Substitutions in a nanobody against BsSco

The starting design is a 124-residue nanobody (VHH) that sits on the bacterial protein BsSco mainly through its CDR3 loop, with some help from CDR1. All structures and effects on binding here are computed estimates, and none has been measured.

Target sequence: MKMKFGFSLLLILLISAGCGSKDVEELSAINQHGEQVSVPKEYAGDYWVADFIFTNCETVCPPMTGNMSRLQAQLQEEGLDIQLVSVSVDPENDTQDKLLAFAENYQPDFEHWDFLTGYSYQDVKEWSIKSFQSPVKKMEDSNQVAHGTSFFLVGPDGNIQETYSGTKADSVTKIVEDLKKLKE

Starting design: QVKLEESGGGSVQTGGSLRLTCAASGRTSDNFTYGWFRQAPGKEREFVSGIGSDPSITGYADSVKGRFTISRDNAKNTVDLQMNSLKPEDTAIYYCAASKDFYGLSLEELYLYWGQGTQVTVSS

Structure prediction before any mutation:
Amino acid sequence: MKMKFGFSLLLILLISAGCGSKDVEELSAINQHGEQVSVPKEYAGDYWVADFIFTNCETVCPPMTGNMSRLQAQLQEEGLDIQLVSVSVDPENDTQDKLLAFAENYQPDFEHWDFLTGYSYQDVKEWSIKSFQSPVKKMEDSNQVAHGTSFFLVGPDGNIQETYSGTKADSVTKIVEDLKKLKE
Amino acid sequence: QVKLEESGGGSVQTGGSLRLTCAASGRTSDNFTYGWFRQAPGKEREFVSGIGSDPSITGYADSVKGRFTISRDNAKNTVDLQMNSLKPEDTAIYYCAASKDFYGLSLEELYLYWGQGTQVTVSS
């Protein structure tokens, strides 16, 4: 009887350990308006969508941020006030003012869209890999940063619910459909 | 969380063909980039080929262009490398690697998940 009870206790402890984890680790940042943001605390209690960008990116960031802009518009049309978070992977170059200038090209509603900087490159690289399994590498002899191109749907508890292509236009429709189901 | 398992390796003569398959399991999605890398004895690991979640986005090392073809099957969660016109210089351990989508298919550091490798030997 004692051995069966001990085995059951060990099983319960394993289940409890799994319930307490969260995917997104803490990142102290500032947004495009110079305001402090603590990720994920700032966004806890609702769903939010994250991506990785930098202002000197001439390849994938324009279509990705264009897709985030369309996502914001479609979410608003559905009456969903979902937070969007675009995280710079080139923070030493991406000042608050550069992020603001970059963002203005995409007609943002800044009430529900943060563009983040104010950490070191090493910090955001480690944070992206640990939290999102999204790779980052600053290129040698270039102003470019290779980075992940996914959109991440994050839940109220800081756990990643789903990952989508940030460069495919149909991801916008998929995210809206998924959010409508999750919030029903 | 993501596991990659290579198969299809073996020995062939110069001019022969092999097809490598990488099977992905665990927490994977269609939104992954896959790559094949290889390492010959005493050499650094090098990029061979890559494919994005958009299968039209492919890349090849100059040494394999025209001879190797990468493809993916999202229903089976597999990525294949068809290797034709094999040369002794292609002898190496071939590794499958993957990450959530990124820009820069040839950049080894961006691949977060790696298989254990499969041996390809091309004899004269």

Numbering is sequential along each chain and follows no antibody scheme. Residues above 124 are the target's, and lower numbers are the binder's unless marked otherwise.

Ser99, Phe102, Leu110 and Leu112 gather around target Pro135, while Lys100, Leu112 and Tyr113 lie against Gln133. The Asp101 backbone pairs with Thr149, Tyr103 reaches target Thr59 and Val60, and Leu107 touches Met139. From CDR1, Asn31 hydrogen-bonds to Ser150 and the Tyr164 backbone.

1. The first design changes phenylalanine 102 to leucine in CDR3, where the ring rests on Pro135. Predicted affinity is far lower than for the start, which remains the working design. The variant cannot be placed reliably on the target. Aromatic rings stack well on proline, and leucine probably cannot supply that flat face.

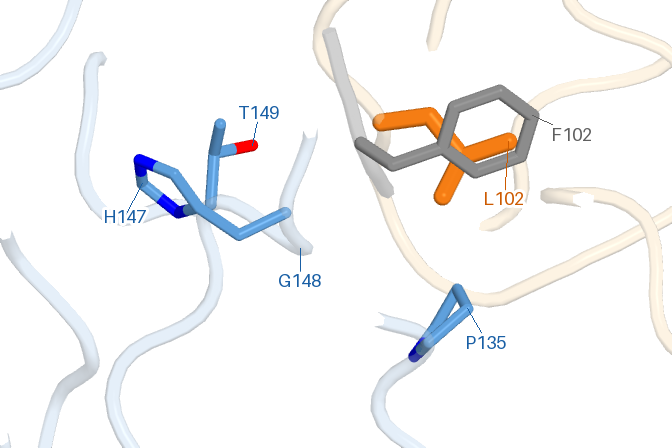
Phenylalanine 102 to leucine, with the old side chain gray, the new one orange, and target Pro135, His147, Gly148 and Thr149 blue. Only one of the repeated predictions is pictured each time, with dashes for its possible hydrogen bonds; the discussion ignores those that don't recur across predictions.

2. This design combines serine 99 to alanine with lysine 100 to threonine. Ser99 touches Pro135, while Lys100 hydrogen-bonds to the Phe132 backbone and lies along Gln133 and Phe152. The model says the pair strengthens the interface, so this becomes the working design. Ala99 stays on Pro135. Thr100 keeps the Phe132 and Phe152 contacts and bonds to the Gln133 backbone through both its hydroxyl and its own backbone. Arg27 and Tyr113 also gain hydrogen bonds to Gln133, and Arg27 forms a salt bridge with target Asp23, although Leu110 leaves Val136. A short polar side chain may seat the loop better, but this design alone cannot separate the two substitutions.

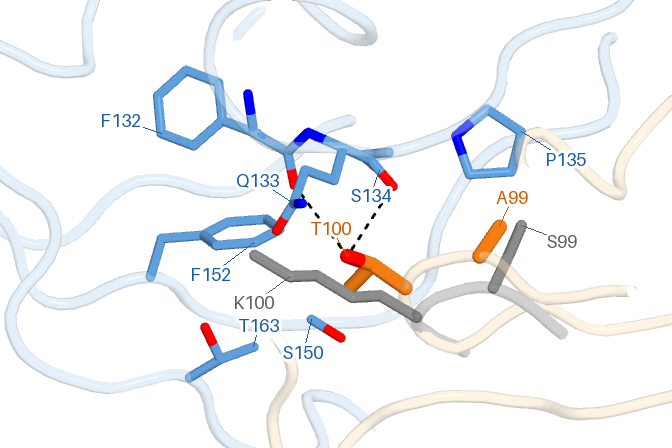
Serine 99 to alanine and lysine 100 to threonine, beside target Phe132, Gln133, Pro135 and Phe152.

3. Next, phenylalanine 32 to tyrosine in CDR1 accompanies threonine 100 to arginine. Phe32 only grazes Gln133, whereas Thr100 bonds to the backbone of Phe132 and Gln133. This variant of the working design is predicted to be a much weaker binder. Tyr32 makes no lasting contact, and Arg100 keeps the Phe132 bond but loses those to Gln133, as does Arg27. That loss is a plausible cause, though the tyrosine may contribute.

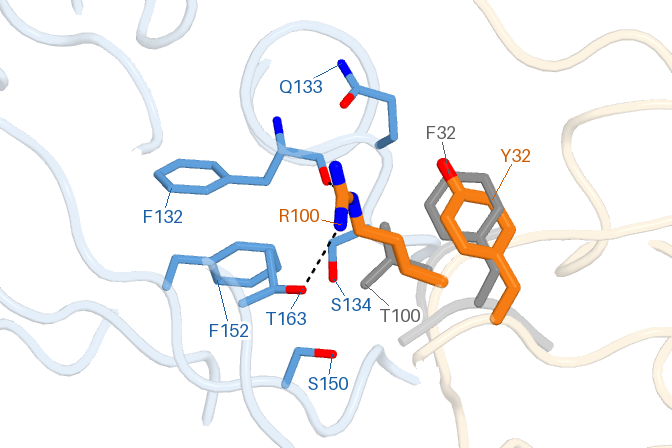
Phenylalanine 32 to tyrosine and threonine 100 to arginine, near target Phe132, Gln133 and Phe152.

4. Leucine 110 to isoleucine alters a CDR3 side chain lying against Pro135 and Ala146. Compared with the working design, this binder shows a large loss of predicted affinity. Ile110 keeps both contacts and adds His147, but the hydrogen bonds from Arg27 to Gln133 and from Thr100 to Phe132 disappear. The altered shape may shift how the whole binder sits.

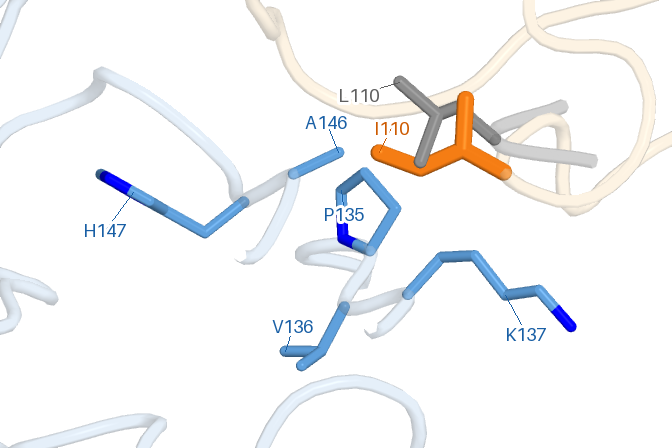
Leucine 110 to isoleucine, with target Pro135, Ala146 and His147.

5. Leucine 112 to tyrosine enlarges the CDR3 residue nestled among Ile129, Gln133 and Pro135. In the model, this variant seems to bind far less strongly than the working design. No trustworthy arrangement of the complex emerges, perhaps because the ring is too bulky for that space.

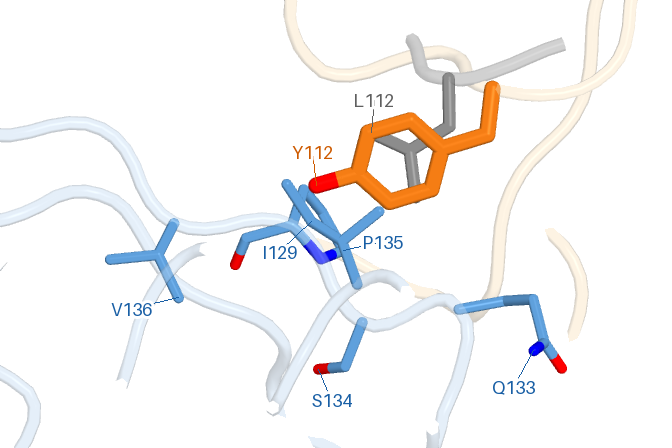
Leucine 112 to tyrosine, among target Ile129, Gln133 and Pro135.

6. Leucine 112 to asparagine offers the same three target residues a polar side chain of similar size. Computed affinity is far below the working design's, again without a dependable binding position. Since asparagine adds no bulk, the site appears to need hydrophobic character as well as fit.

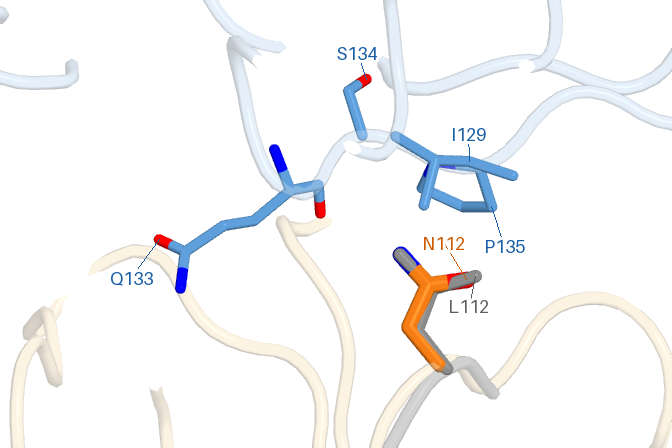
Leucine 112 to asparagine, overlaid on the working design's pose beside target Ile129, Gln133 and Pro135.

7. Asparagine 31 to valine replaces the CDR1 amide that bonds to Ser150 and the Tyr164 backbone while touching Thr163 and Tyr164. The model says this greatly weakens the interface, and it cannot settle where the binder sits. Valine's side chain makes no hydrogen bonds, so CDR1 presumably loses an anchor.

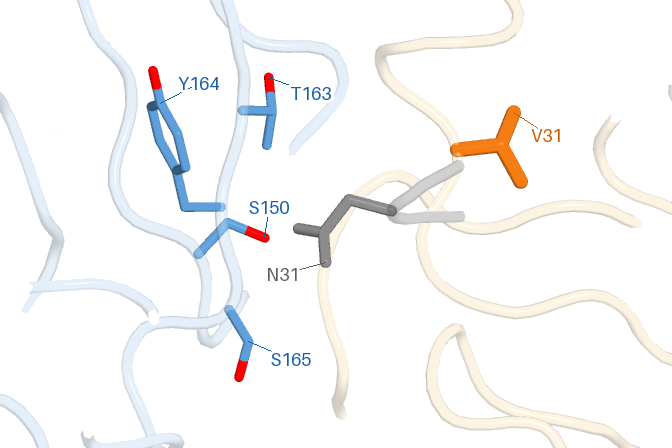
Asparagine 31 to valine, overlaid on the working design's pose near target Ser150, Thr163 and Tyr164.

8. Aspartate 101 to phenylalanine comes with leucine 112 to aspartate. Asp101 holds Thr149 through its backbone, and Leu112 meets Ile129, Gln133 and Pro135. The variant is expected to be a far weaker binder than the working design, and its placement is too uncertain to read contacts from. A charge in the leucine's hydrophobic site could be enough to explain this, but the phenylalanine's share is unknown.

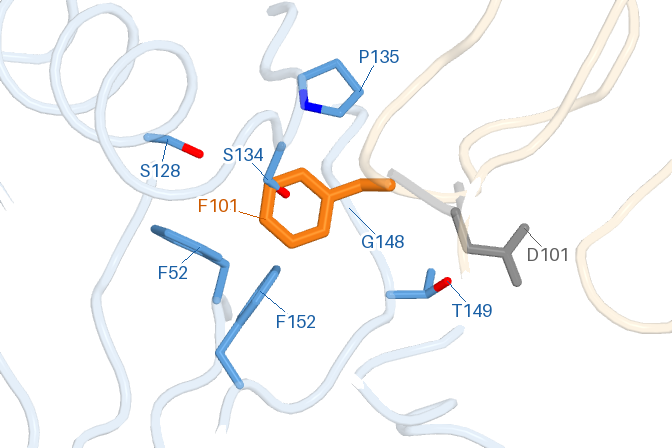
Aspartate 101 to phenylalanine, overlaid on the working design's pose near target Pro135, Gly148, Thr149 and Phe152.

9. Tyrosine 103 to glutamate swaps out a CDR3 ring that now touches only target Val60. Relative to the working design, this binder shows a gain in predicted affinity, and the substitution is carried forward. Glu103 still leans on target Val60 and adds a hydrogen bond to target Thr59. Its methylenes probably preserve the packing while its carboxylate serves as an acceptor for the threonine.

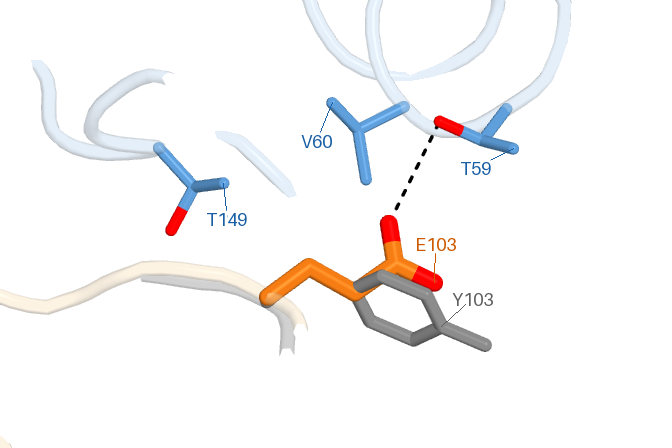
Tyrosine 103 to glutamate, with target Thr59, Val60 and Thr149.

10. Tyrosine 113 to aspartate changes a CDR3 residue that both lies against Gln133 and hydrogen-bonds to it. The prediction suggests that this variant binds less strongly than the new working design. Asp113 hardly reaches Gln133, and Arg27 loses its contacts with Gln133 and a bond to the Ser131 backbone. Aspartate is probably too short to support this network.

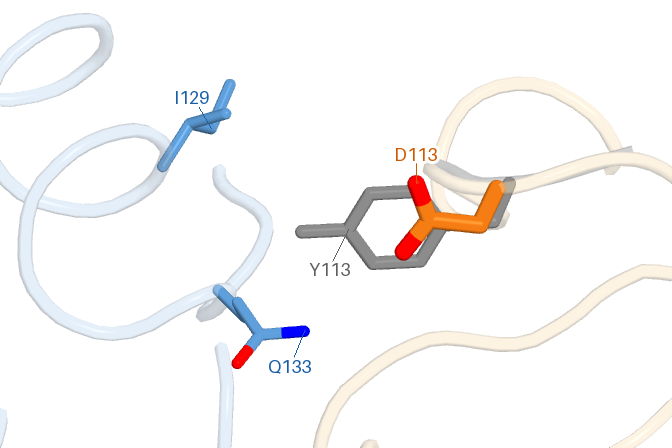
Tyrosine 113 to aspartate, beside target Ile129 and Gln133.

11. Leucine 110 to phenylalanine puts a ring where leucine meets Pro135 and Ala146. Modelled affinity is much lower than the working design's. Phe110 keeps those partners and extends to Val136 and Lys137, yet Arg27 lets go of Ser131 and Gln133. As with isoleucine, a new shape seems to gain local contact at the cost of hydrogen bonds elsewhere.

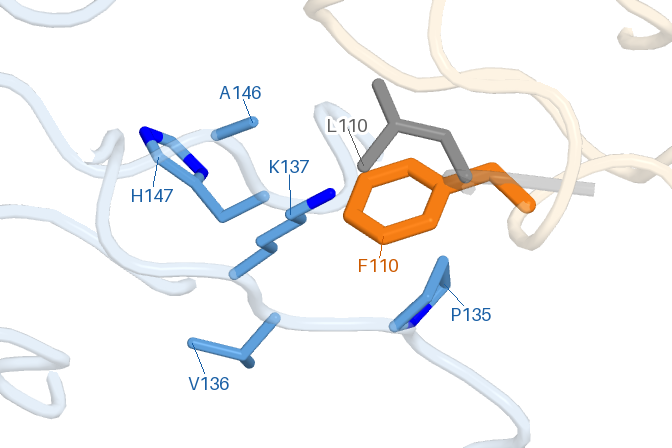
Leucine 110 to phenylalanine, with target Pro135, Val136, Lys137 and Ala146.

12. Aspartate 101 to lysine and glutamate 109 to leucine replace two CDR3 acids. Asp101 pairs backbone to backbone with Thr149, and Glu109 forms a salt bridge with Lys137. According to the model, the combination severely weakens the interface. Lys101 keeps the pairing, adds hydrogen bonds to Thr149 and Thr167, and touches Ser165. Leu109 still meets Lys137 but cannot form the salt bridge, and Asp54 in CDR2 loses its packing against Lys168. A more positive binder may suit these target lysines poorly, though neither substitution is tested alone.

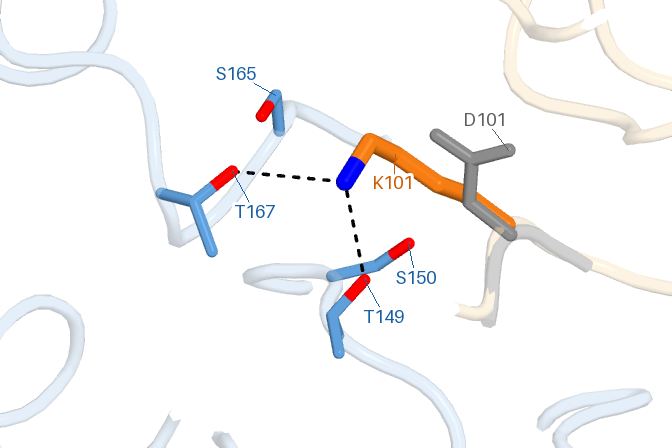
Aspartate 101 to lysine, near target Thr149, Ser165 and Thr167.

13. Threonine 100 to asparagine is paired with aspartate 101 to tyrosine. Thr100 bonds to the backbone of Phe132 and Gln133, and Asp101 to that of Thr149. The result is predicted to be a weaker binder than the working design. Both backbone pairings survive and Tyr101 rests on Thr149, but the Asn100 side chain bonds only to Phe132. The salt bridge from Glu109 to Lys137 also goes, as does the packing of Asp54 against Lys168. These losses may explain the result, but they cannot be assigned to one substitution.

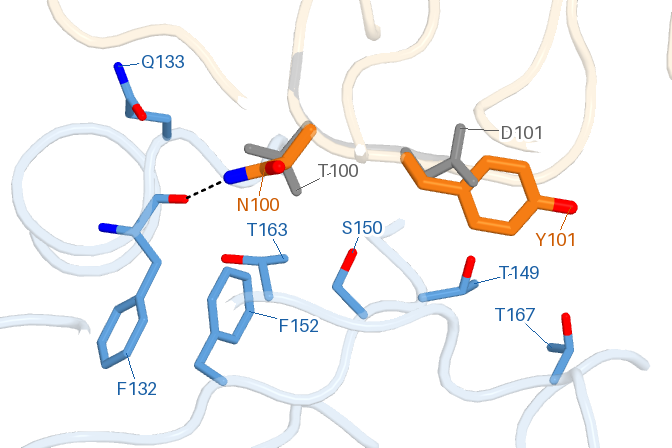
Threonine 100 to asparagine and aspartate 101 to tyrosine, with target Phe132, Gln133, Thr149 and Phe152.

14. Arginine 27 to lysine changes the CDR1 residue that forms a salt bridge with target Asp23, bonds to the Ser131 backbone and contacts Gln133. Against the working design, this binder shows essentially no change in predicted affinity, and arginine stays. Lys27 keeps the salt bridge and the bond from its own backbone to Gln133, while giving up the Ser131 bond and the packing. The charge and the backbone bond therefore look like the useful parts.

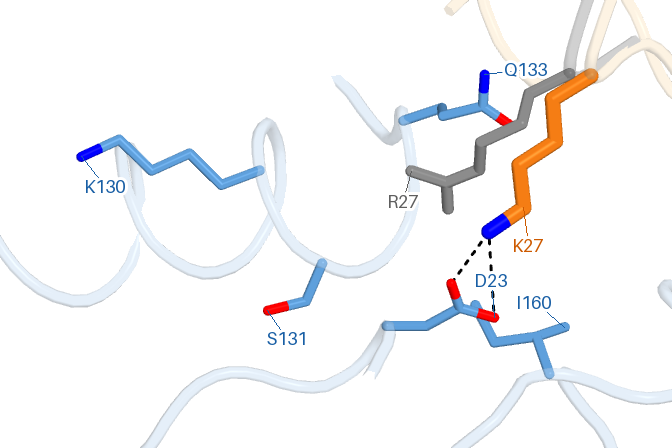
Arginine 27 to lysine, near target Asp23, Ser131 and Gln133.

15. Threonine 100 to leucine removes the hydroxyl that bonds to the backbone of Phe132 and Gln133. As modelled, the variant appears to bind less strongly than the working design. Leu100 lies against Gln133 and Phe152 with no hydrogen bonds to the target, and Arg27 disengages from Ser131 and Gln133. Hydrophobic contact seems a poor replacement for bonds to exposed backbone.

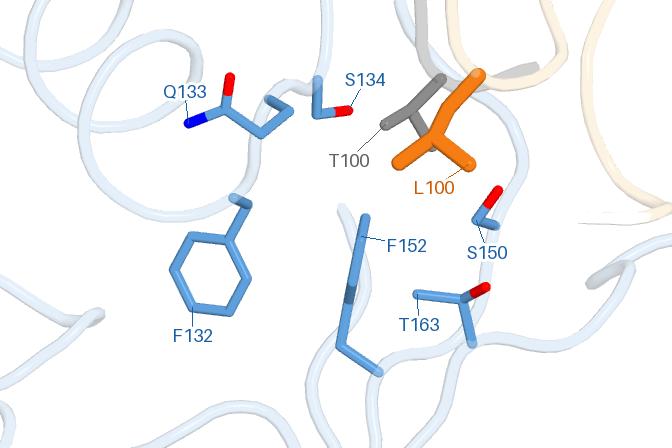
Threonine 100 to leucine, beside target Phe132, Gln133 and Phe152.

16. Leucine 112 to threonine shortens the side chain between Ile129, Gln133 and Pro135. Expected affinity is far lower than for the working design. Thr112 has no consistent contact with the target, and Arg27 again loses Ser131 and Gln133. Together with tyrosine and asparagine, this suggests that the site needs leucine's reach, shape and nonpolar surface.

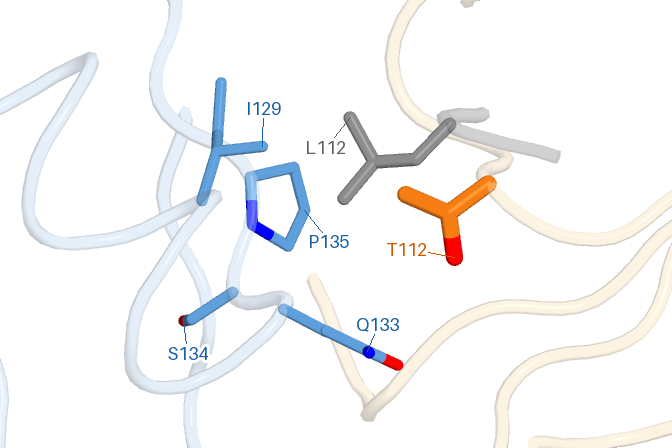
Leucine 112 to threonine, among target Ile129, Gln133 and Pro135.

17. Threonine 100 to lysine restores the starting residue where threonine bonds to Phe132 and Gln133, leaving Ala99 in place. The model says this weakens the interface. Lys100 bonds to Phe132 and lies along Gln133 and Phe152, but the hydrogen bonds to the Gln133 backbone vanish, as do Arg27's contacts with Ser131 and Gln133. This isolates a predicted benefit of threonine over lysine, while alanine's contribution remains unknown.

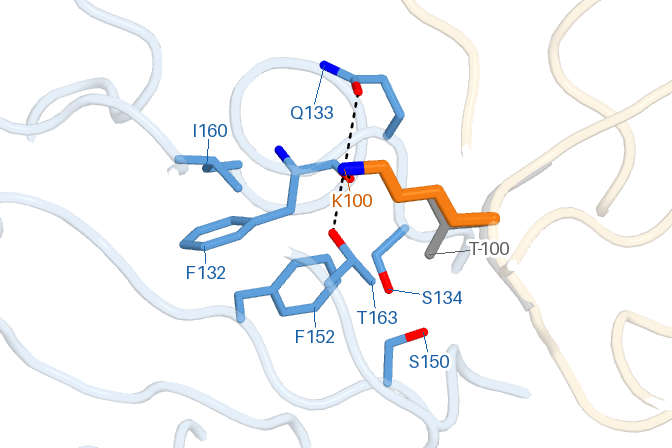
Threonine 100 to lysine, with target Phe132, Gln133 and Phe152.

The best design overall comes from design 9 and carries serine 99 to alanine, lysine 100 to threonine and tyrosine 103 to glutamate. It is predicted to bind better than the start, and its interface is modelled with confidence.

Final design: QVKLEESGGGSVQTGGSLRLTCAASGRTSDNFTYGWFRQAPGKEREFVSGIGSDPSITGYADSVKGRFTISRDNAKNTVDLQMNSLKPEDTAIYYCAAATDFEGLSLEELYLYWGQGTQVTVSS

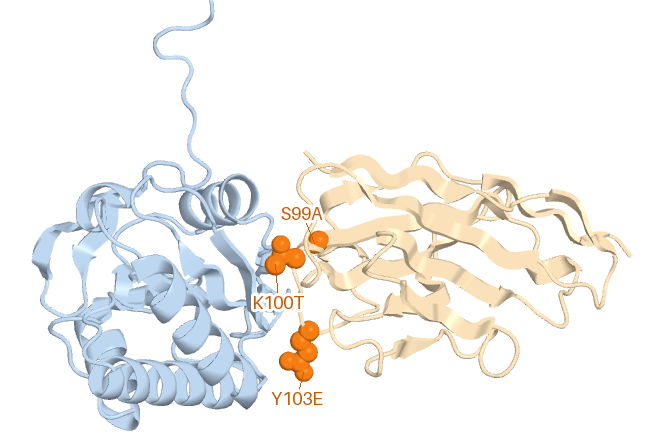
The whole final complex, with the target pale blue, the binder pale orange, and the changed side chains Ala99, Thr100 and Glu103 as orange spheres.

The predictions favor a closely fitted hydrophobic cluster around target Pro135, with an aromatic ring at binder position 102 and leucines at 110 and 112, alongside a small residue at 99. Next to it they favor a hydrogen-bond network centered on Gln133, with threonine at 100 to engage the target backbone and tyrosine at 113. Around the edge, they prefer asparagine at 31 for Ser150 and Tyr164 and glutamate at 103 for target Thr59, and they accept either arginine or lysine at 27 opposite target Asp23. The acids at 101 and 109 seem worth keeping, although that evidence comes only from paired substitutions.

The predictions argue against reshaping the leucines, even conservatively, putting a polar group at 112, using a long or purely hydrophobic side chain at 100, or removing the hydrogen bonds at 31 and 113. Extra contacts at a substituted position can come with weaker predicted binding, so check that the network around Gln133 and the salt bridges survive each change.